Scientist: What surface does the binder cover? The target is a Uma2 family endonuclease from Alphaproteobacteria: MATALKHLNADEFLLWAEGMDGRWELFDGVPVMMSPERVLHGATKGEVYAALRTAIRRAKLPCRAYPDGVAVRTSAKSTFQPDASVSCGRTPPIDALAIDDPVIVVEVLSPSTASIDHGPKLSGYFSLPSVEHYLILDPERRVVIHHKRGTGDAIETRELTDGVAKLDPPGFEVAVEAMFPPPSA

The starting design is a 90-residue minibinder: DVLFVIFYNGKFHMIRIPDFKLKDGKEKDTEVEIDGKTIKAEVKAKKEGDDIFTVIMKLYDKDDGDPKLEYATHYKKEGNVIIYKTKNLK

The predicted pose of the binder on its target:
């Protein structure tokens, strides 16, 4: 019984997960519990969220940055929890369990999630028409992989080690260095 | 390394070819994973300019004698930024 999980749609999953211990994602109907995170991964999530929030406020954009723990419904059978996200326009209802319209999605790599971040999540996030930017942060190499929605079925990909990530739309920049914790000594 | 971001079978796939030194005429026979399947790939680079290359990846599927699939990624390095733009060749 407990060894076989039933397939869930996204609505069933969000209600189910609210009552569960741990943090969960939904991959094509299958709930998957998220692994514990290393200090570097957790610190990087905080830094990128703060950098996005600061840049949005300075640009006076009608957008909100979200930290980790805010689910994104990507399809009827998939729901992920990005490490950070940005949505523009309407504020979600106070009882919302997920957002449906992020413009920017961020994942921070760890050894246990790298293949998922570069594979299923790339397709999942870009299946949402609102998504213009998918940032994958490698905290060990201090590299930002910036996937930007192109024309047709194309994605333009930039690998950044310094400078700025240009996030247009909605129309702001974030310094690459600002997305990572300060280097050790 | 060289990166392809392709749209195949209704999905986006990021394919990285490791240890591929970009120089004019460089070729590599390798295998890539797409949707959990290992697929034979032939990769060839053509220099277009300083720090600018077109890299062509040919994919071979032997399940039913399928036609080749071909993708080109345009590689450009501008300072510390590497830019990839992938096209499906037909």
């Amino acid at each position: 019984m407990a060894t076989a999980l039933k397939h869930l749609n996204a609505d069933e999953f969000l209600l189910w997960a609210e009552g569960m211990d741990g943090r969960w994602e939904l991959f094509d109907g299958v709930p998957v519990m998220m692994s514990p995170e290393r200090v570097l991964h957790g610190a990087t999530k905080g830094e990128v969220y703060a950098a996005l929030r600061t840049a949005i406020r300075r640009a006076k954009l009608p957008c909100r940055a979200y930290p980790d723990g805010v689910a994104v419904r990507t399809s009827a059978k998939s729901t992920f929890q990005p490490d950070a996200s940005v949505s523009c326009g309407r504020t979600p209802p106070i009882d919302a369990l997920a957002i449906d319209d992020p413009v920017i999605v961020v994942e921070v790599l760890s050894p246990s999630t790298a293949s998922i971040d570069h594979g299923p999540k790339l397709s999942g996030y870009f299946s949402l028409p609102s998504v213009e930017h998918y940032l994958i942060l490698d905290p060990e190499r201090r590299v930002v992989i910036h996937h930007k929605r192109g024309t047709g079925d194309a994605i333009e990909t930039r690998e950044l080690t310094d400078g700025v990530a240009k996030l247009d739309p909605p129309g702001f920049e974030v310094a690459v260095e600002a997305m990572f914790p300060p280097p050790s000594a | 390394d060289v990166l392809f971001v392709i749209f195949y079978n209704g999905k986006f796939h990021m394919i990285r070819i490791p240890d591929f030194k970009l120089k004019d005429g460089k070729e590599k026979d390798t295998e890539v994973e797409i949707d959990g399947k290992t697929i034979k790939a032939e990769v060839k680079a053509k220099k277009e300019g300083d720090d600018i290359f077109t890299v062509i990846m040919k994919l071979y599927d032997k399940d039913d004698g399928d036609p080749k699939l071909e993708y080109a990624t345009h590689y450009k390095k501008e300072g510390n930024v590497i830019i990839y733009k992938t096209k499906n060749l037909k």

Colleague: It covers an exposed strand and a neighboring helical patch. The binder's seventh strand pairs with the target's Thr157 and Glu159, while its first two strands face the target's Ile155, His118, Leu122, Ser123 and Phe126. These structures and all effects on binding are computed estimates, untested by experiment. Each mutant is compared with the reference, the best design so far.

Scientist: What do F12L and Y84F do together?

Colleague: Predicted binding is weaker. On the binder's second strand, Leu12 keeps most of phenylalanine's contacts but loses the target's Asp153. On the seventh, Phe84 retains the backbone pairing with Thr157 but, lacking tyrosine's hydroxyl, no longer rests against Glu159. Either change could be responsible.

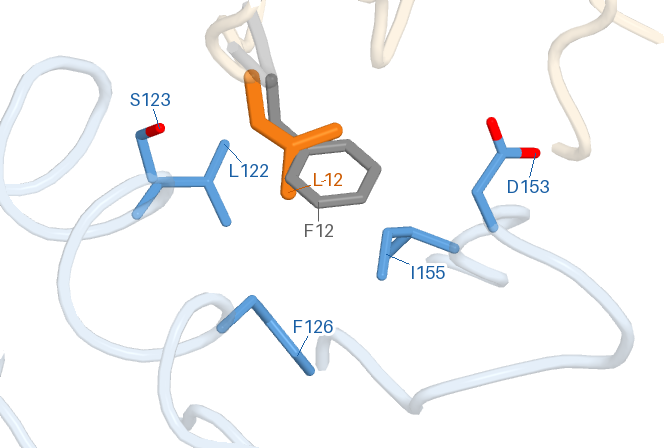
F12L is shown with the old side chain in gray, the new one in orange, and target residues including Leu122, Phe126 and Asp153 in blue. Dashes in these pictures mark polar contacts in a single prediction; a bond that most other predictions lack is treated as absent in the text.

Scientist: And Y84R alone?

Colleague: Predicted binding is essentially unchanged. Arg84 lies along the target's Thr157 and forms a salt bridge with Glu159, but the binder's Arg16 loses its own bridge to that glutamate. One charge pair seems simply to replace another, and we keep the starting design.

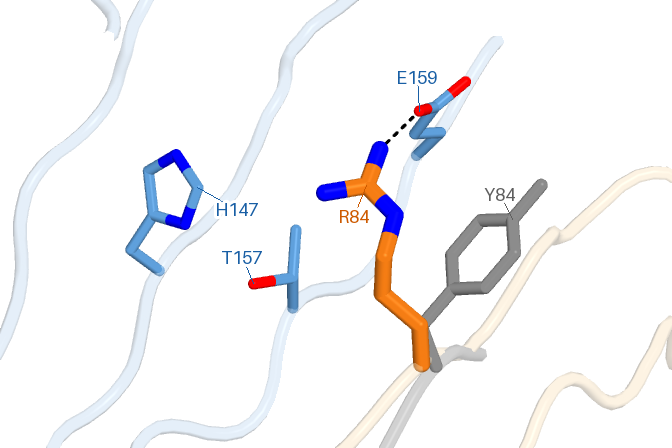
Y84R is shown with the target's His147, Thr157 and Glu159.

Scientist: How about L3K with N80Q?

Colleague: The calculation strongly disfavors them. In the reference, first-strand Leu3 touches the target's Thr157, and Asn80, in a loop, hydrogen-bonds to Thr161 and Asp162. The mutant cannot be placed reliably, so its contacts are unknown. Adding a charge at a nonpolar contact or lengthening the amide might each spoil the fit.

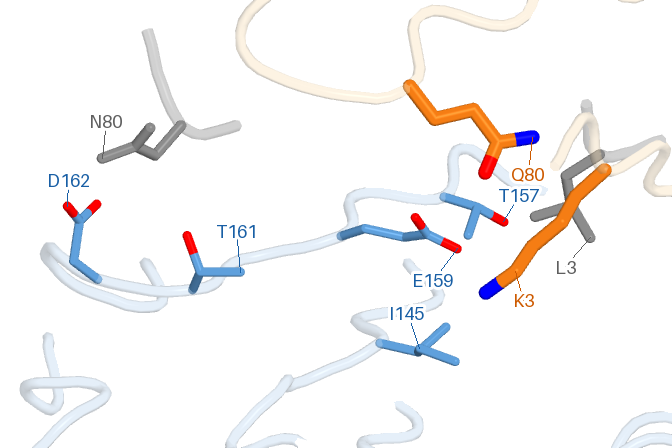
L3K and N80Q are shown with the mutant laid onto the earlier design's pose, near the target's Thr157, Thr161 and Asp162.

Scientist: What about V5A and M14S?

Colleague: Predicted affinity falls sharply. Ala5, on the first strand, still meets the target's Ile155. On the second, Ser14 touches Leu122 where methionine touched His118, and the binder's Arg16 loses its salt bridge. Shrinking both side chains may leave the interface underfilled.

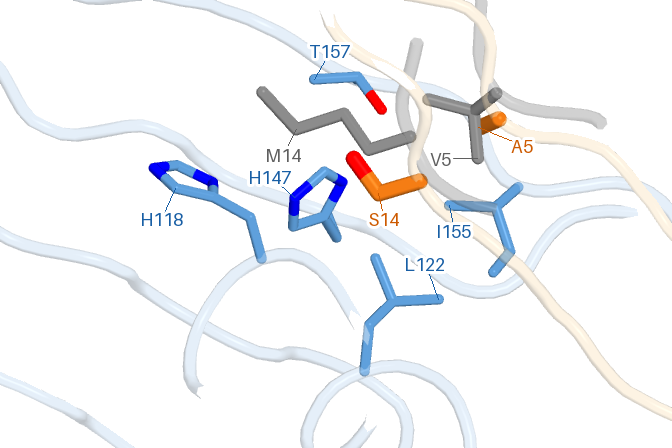
V5A and M14S are shown with the target's His118, Leu122 and Ile155.

Scientist: What happens with F12I?

Colleague: Predicted binding stays about level. Ile12 gives up the target's Asp153 but keeps Leu122, Ser123, Phe126 and Ile155, while the binder's Lys85 loses its bridge to Glu156. This largely hydrophobic patch apparently accepts a side chain without a ring. The reference stays.

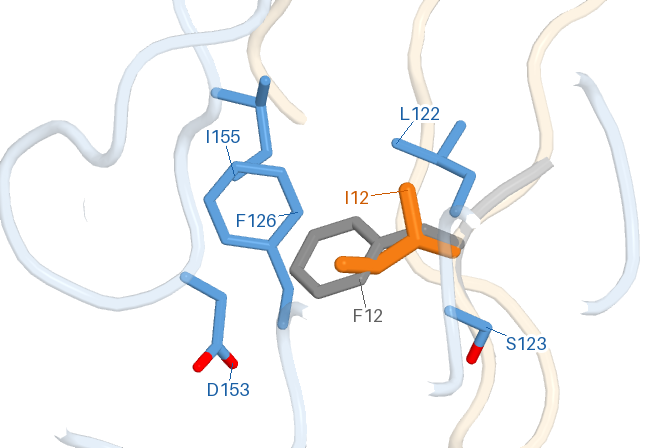
F12I is shown with the target's Leu122, Ser123, Phe126, Asp153 and Ile155.

Scientist: And L3V with V5A?

Colleague: Predicted binding is much weaker, and the modeled placement is too uncertain to read. Both mutations trim first-strand side chains that met the target's Thr157 and Ile155, possibly leaving gaps. V5A now appears in two strongly disfavored mutants, though never alone.

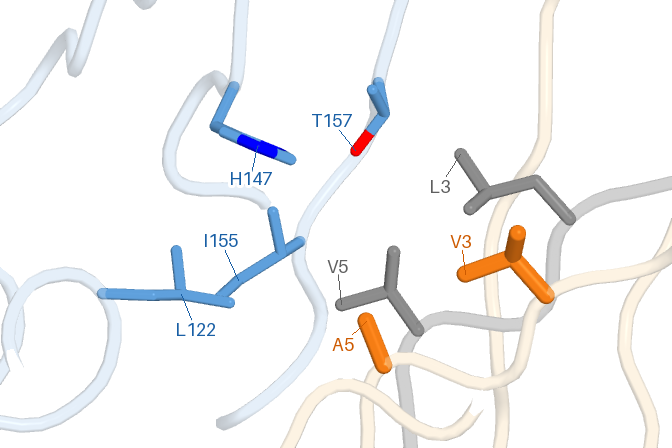
L3V and V5A are shown with the target's Ile155 and Thr157.

Scientist: What comes of F7H and Y84N?

Colleague: Predicted binding is reduced. First-strand His7 keeps phenylalanine's contact with the target's Asp153 and adds a hydrogen bond. The short Asn84, however, loses Glu159, and the binder's Arg16 bridge and Leu3 contact also disappear. Those losses may outweigh the new bond.

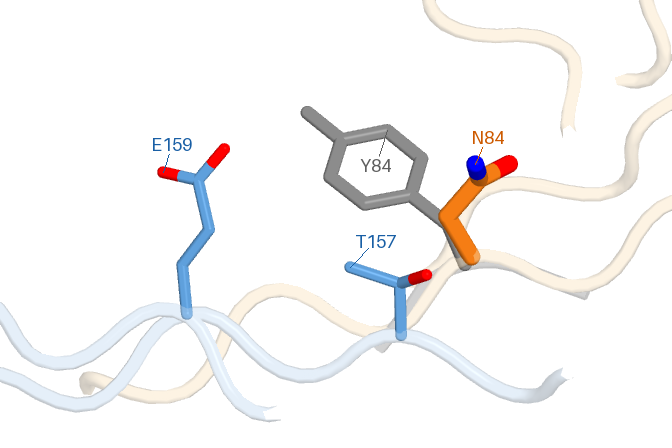
Y84N is shown with the target's Thr157 and Glu159.

Scientist: How does Y84V fare?

Colleague: Predicted affinity falls steeply. Val84 preserves the backbone pairing with the target's Thr157 but misses Glu159, and the binder's Leu3 comes away from Thr157. Valine suits strands, so I infer that the problem is reach: tyrosine and arginine both offer a long side chain with a polar tip.

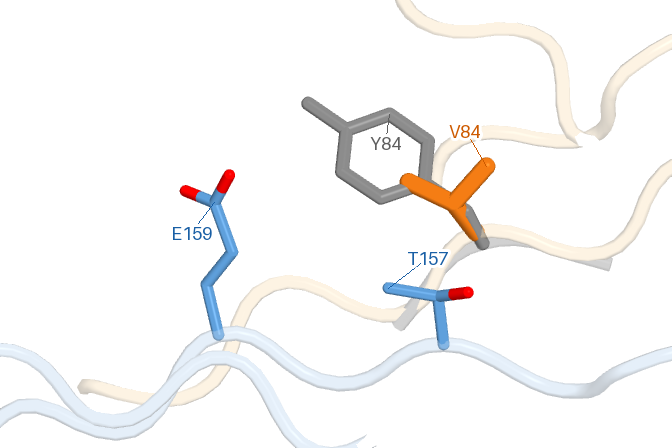
Y84V is shown with the target's Thr157 and Glu159.

Scientist: What does M14E do?

Colleague: Predicted binding is improved. Methionine only rested against the target's His118, whereas Glu14 keeps that contact and hydrogen-bonds to His118 and His147. A carboxylate can accept hydrogen bonds from histidine rings, which plausibly explains the gain. This mutant becomes the reference.

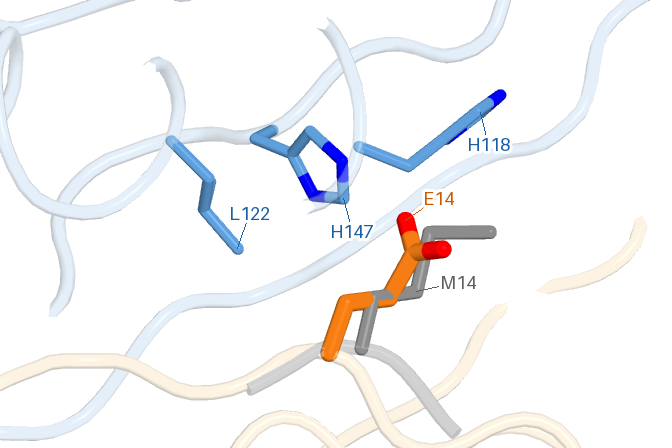
M14E is shown with the target's His118, Leu122 and His147.

Scientist: What if F12W and E33I are added?

Colleague: The calculation favors the pair, and both carry forward. Trp12 covers the same hydrophobic patch and trades phenylalanine's contact with the target's Asp153 for a hydrogen bond to its backbone, presumably through the indole NH. Position 33, on the binder's third strand, has no lasting target contact before or after. Tryptophan offers the visible explanation, but Ile33 could contribute through the fold.

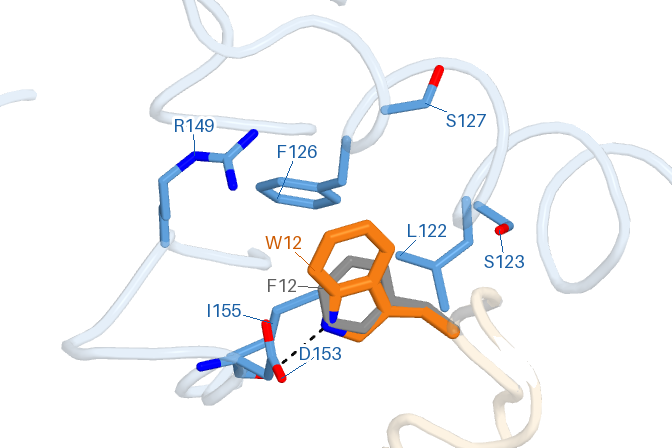
F12W is shown with the target's Leu122, Ser123, Phe126, Asp153 and Ile155.

Scientist: And F7Y with V81T?

Colleague: Predicted affinity rises, so both join the reference. Tyr7 meets the target's Asp153 as phenylalanine did, and seventh-strand Thr81 meets Leu160 as valine did. Each introduces a hydroxyl while roughly preserving shape, but the unchanged contacts do not explain the gain.

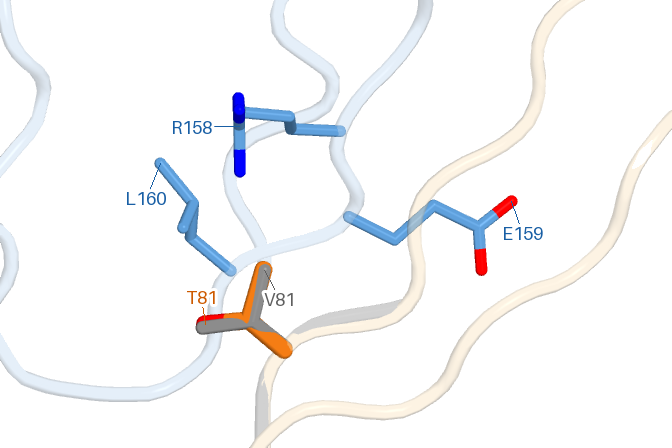
V81T is shown with the target's Arg158, Glu159 and Leu160.

Scientist: What about K11N with Y84N?

Colleague: Predicted binding is greatly reduced. Second-strand Asn11 hydrogen-bonds to the target's Ser123, which lysine only grazed. Asn84 keeps the backbone pairing, but the binder's Arg16 loses Glu159, as in the earlier Y84N mutant. Together with Y84V, that casts suspicion on shortening position 84.

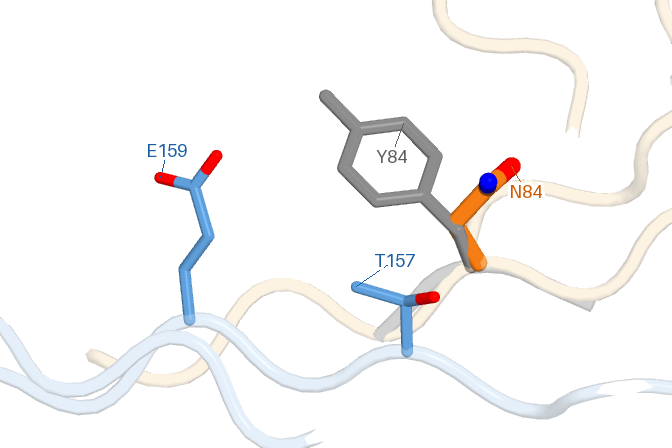
Y84N is shown with the target's Thr157 and Glu159.

Scientist: How do E14L and I83N compare?

Colleague: They give weaker predicted binding. Leu14 cannot make glutamate's hydrogen bond to the target's His118 and touches Leu122 instead, while the binder's Trp12 loses Leu122. Seventh-strand Asn83 gains a hydrogen bond to Arg158 but drops isoleucine's contact with Glu156. The cost could come from either site.

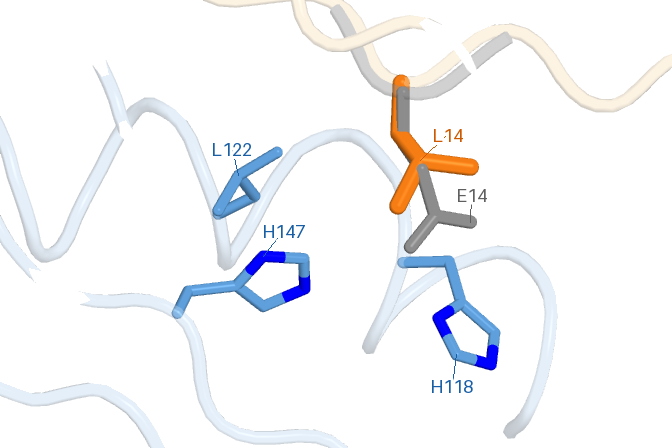
E14L is shown with the target's His118, Leu122 and His147.

Scientist: And E14A with I82K?

Colleague: Predicted binding is about the same, and the reference stands. Ala14 only brushes the target's His118 and Leu122, while seventh-strand Lys82 maintains the backbone pairing with Glu159. The binder's Trp12 loses its bond to Asp153, but Trp12, Thr81 and Tyr84 gain contacts with Ala154, Arg158 and Glu159, respectively. These, or a positive charge near Glu159, may compensate, so Glu14 appears dispensable in this combination.

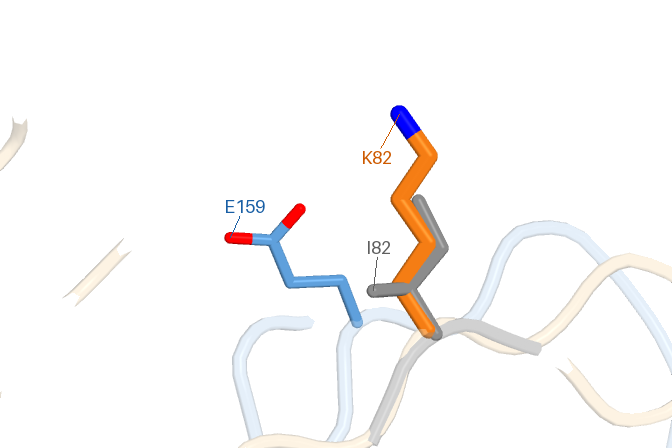
I82K is shown with the target's Glu159.

Scientist: What do Y7L and E14M do?

Colleague: This mutant is disfavored by the calculation. Leu7 scarcely reaches the target's Asp153, and Met14 contacts His118 and His147 without glutamate's hydrogen bonding. The binder's Trp12 also loses Phe126 and its bond to Asp153. Restoring methionine reverses an earlier predicted gain, though Y7L may share the cost.

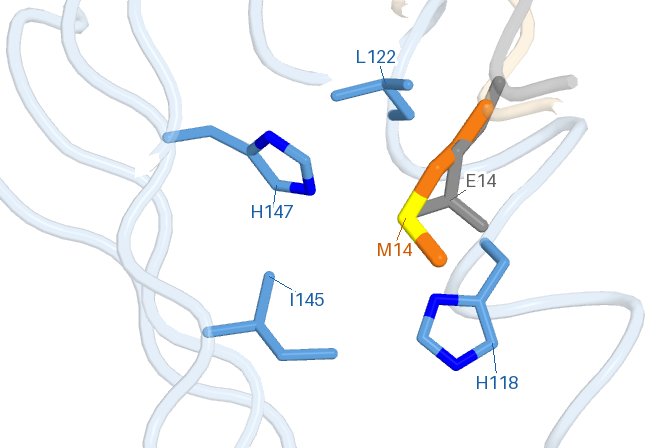
E14M is shown with the target's His118, Leu122, Ile145 and His147.

Scientist: Which design is best overall?

Colleague: The one carrying F7Y, F12W, M14E, E33I and V81T. Its predicted binding is much stronger than the start's, and its interface is modeled with confidence: DVLFVIYYNGKWHEIRIPDFKLKDGKEKDTEVIIDGKTIKAEVKAKKEGDDIFTVIMKLYDKDDGDPKLEYATHYKKEGNTIIYKTKNLK

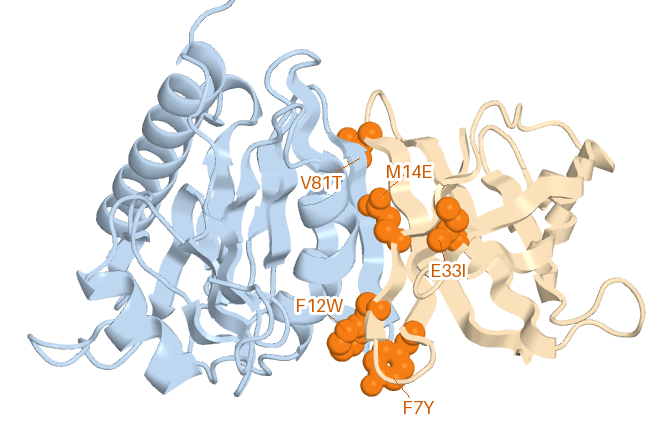
The final complex is shown with the target in pale blue, the binder in pale orange, and side chains that differ from the start as orange spheres.

Scientist: So what does this target want from a binder?

Colleague: The predictions favor a strand whose positions 82 and 84 pair with the target's Glu159 and Thr157, with a long, polar-tipped side chain at 84 and an arginine positioned to bridge to Glu159. They favor a bulky hydrophobic residue at binder position 12, against the target's Leu122, Phe126 and Ile155, and glutamate at 14, beside His118. The best design also has tryptophan at 12, tyrosine at 7 and threonine at 81, although each arrived with another mutation.

The calculations argue against short side chains at 84, even when backbone pairing survives. On evidence from paired mutations only, they also favor keeping the binder's Leu3, Val5, Asn80 and Ile83. Avoid trading away side-chain coverage for a hydrogen bond, since several mutants gain one and still lose predicted affinity.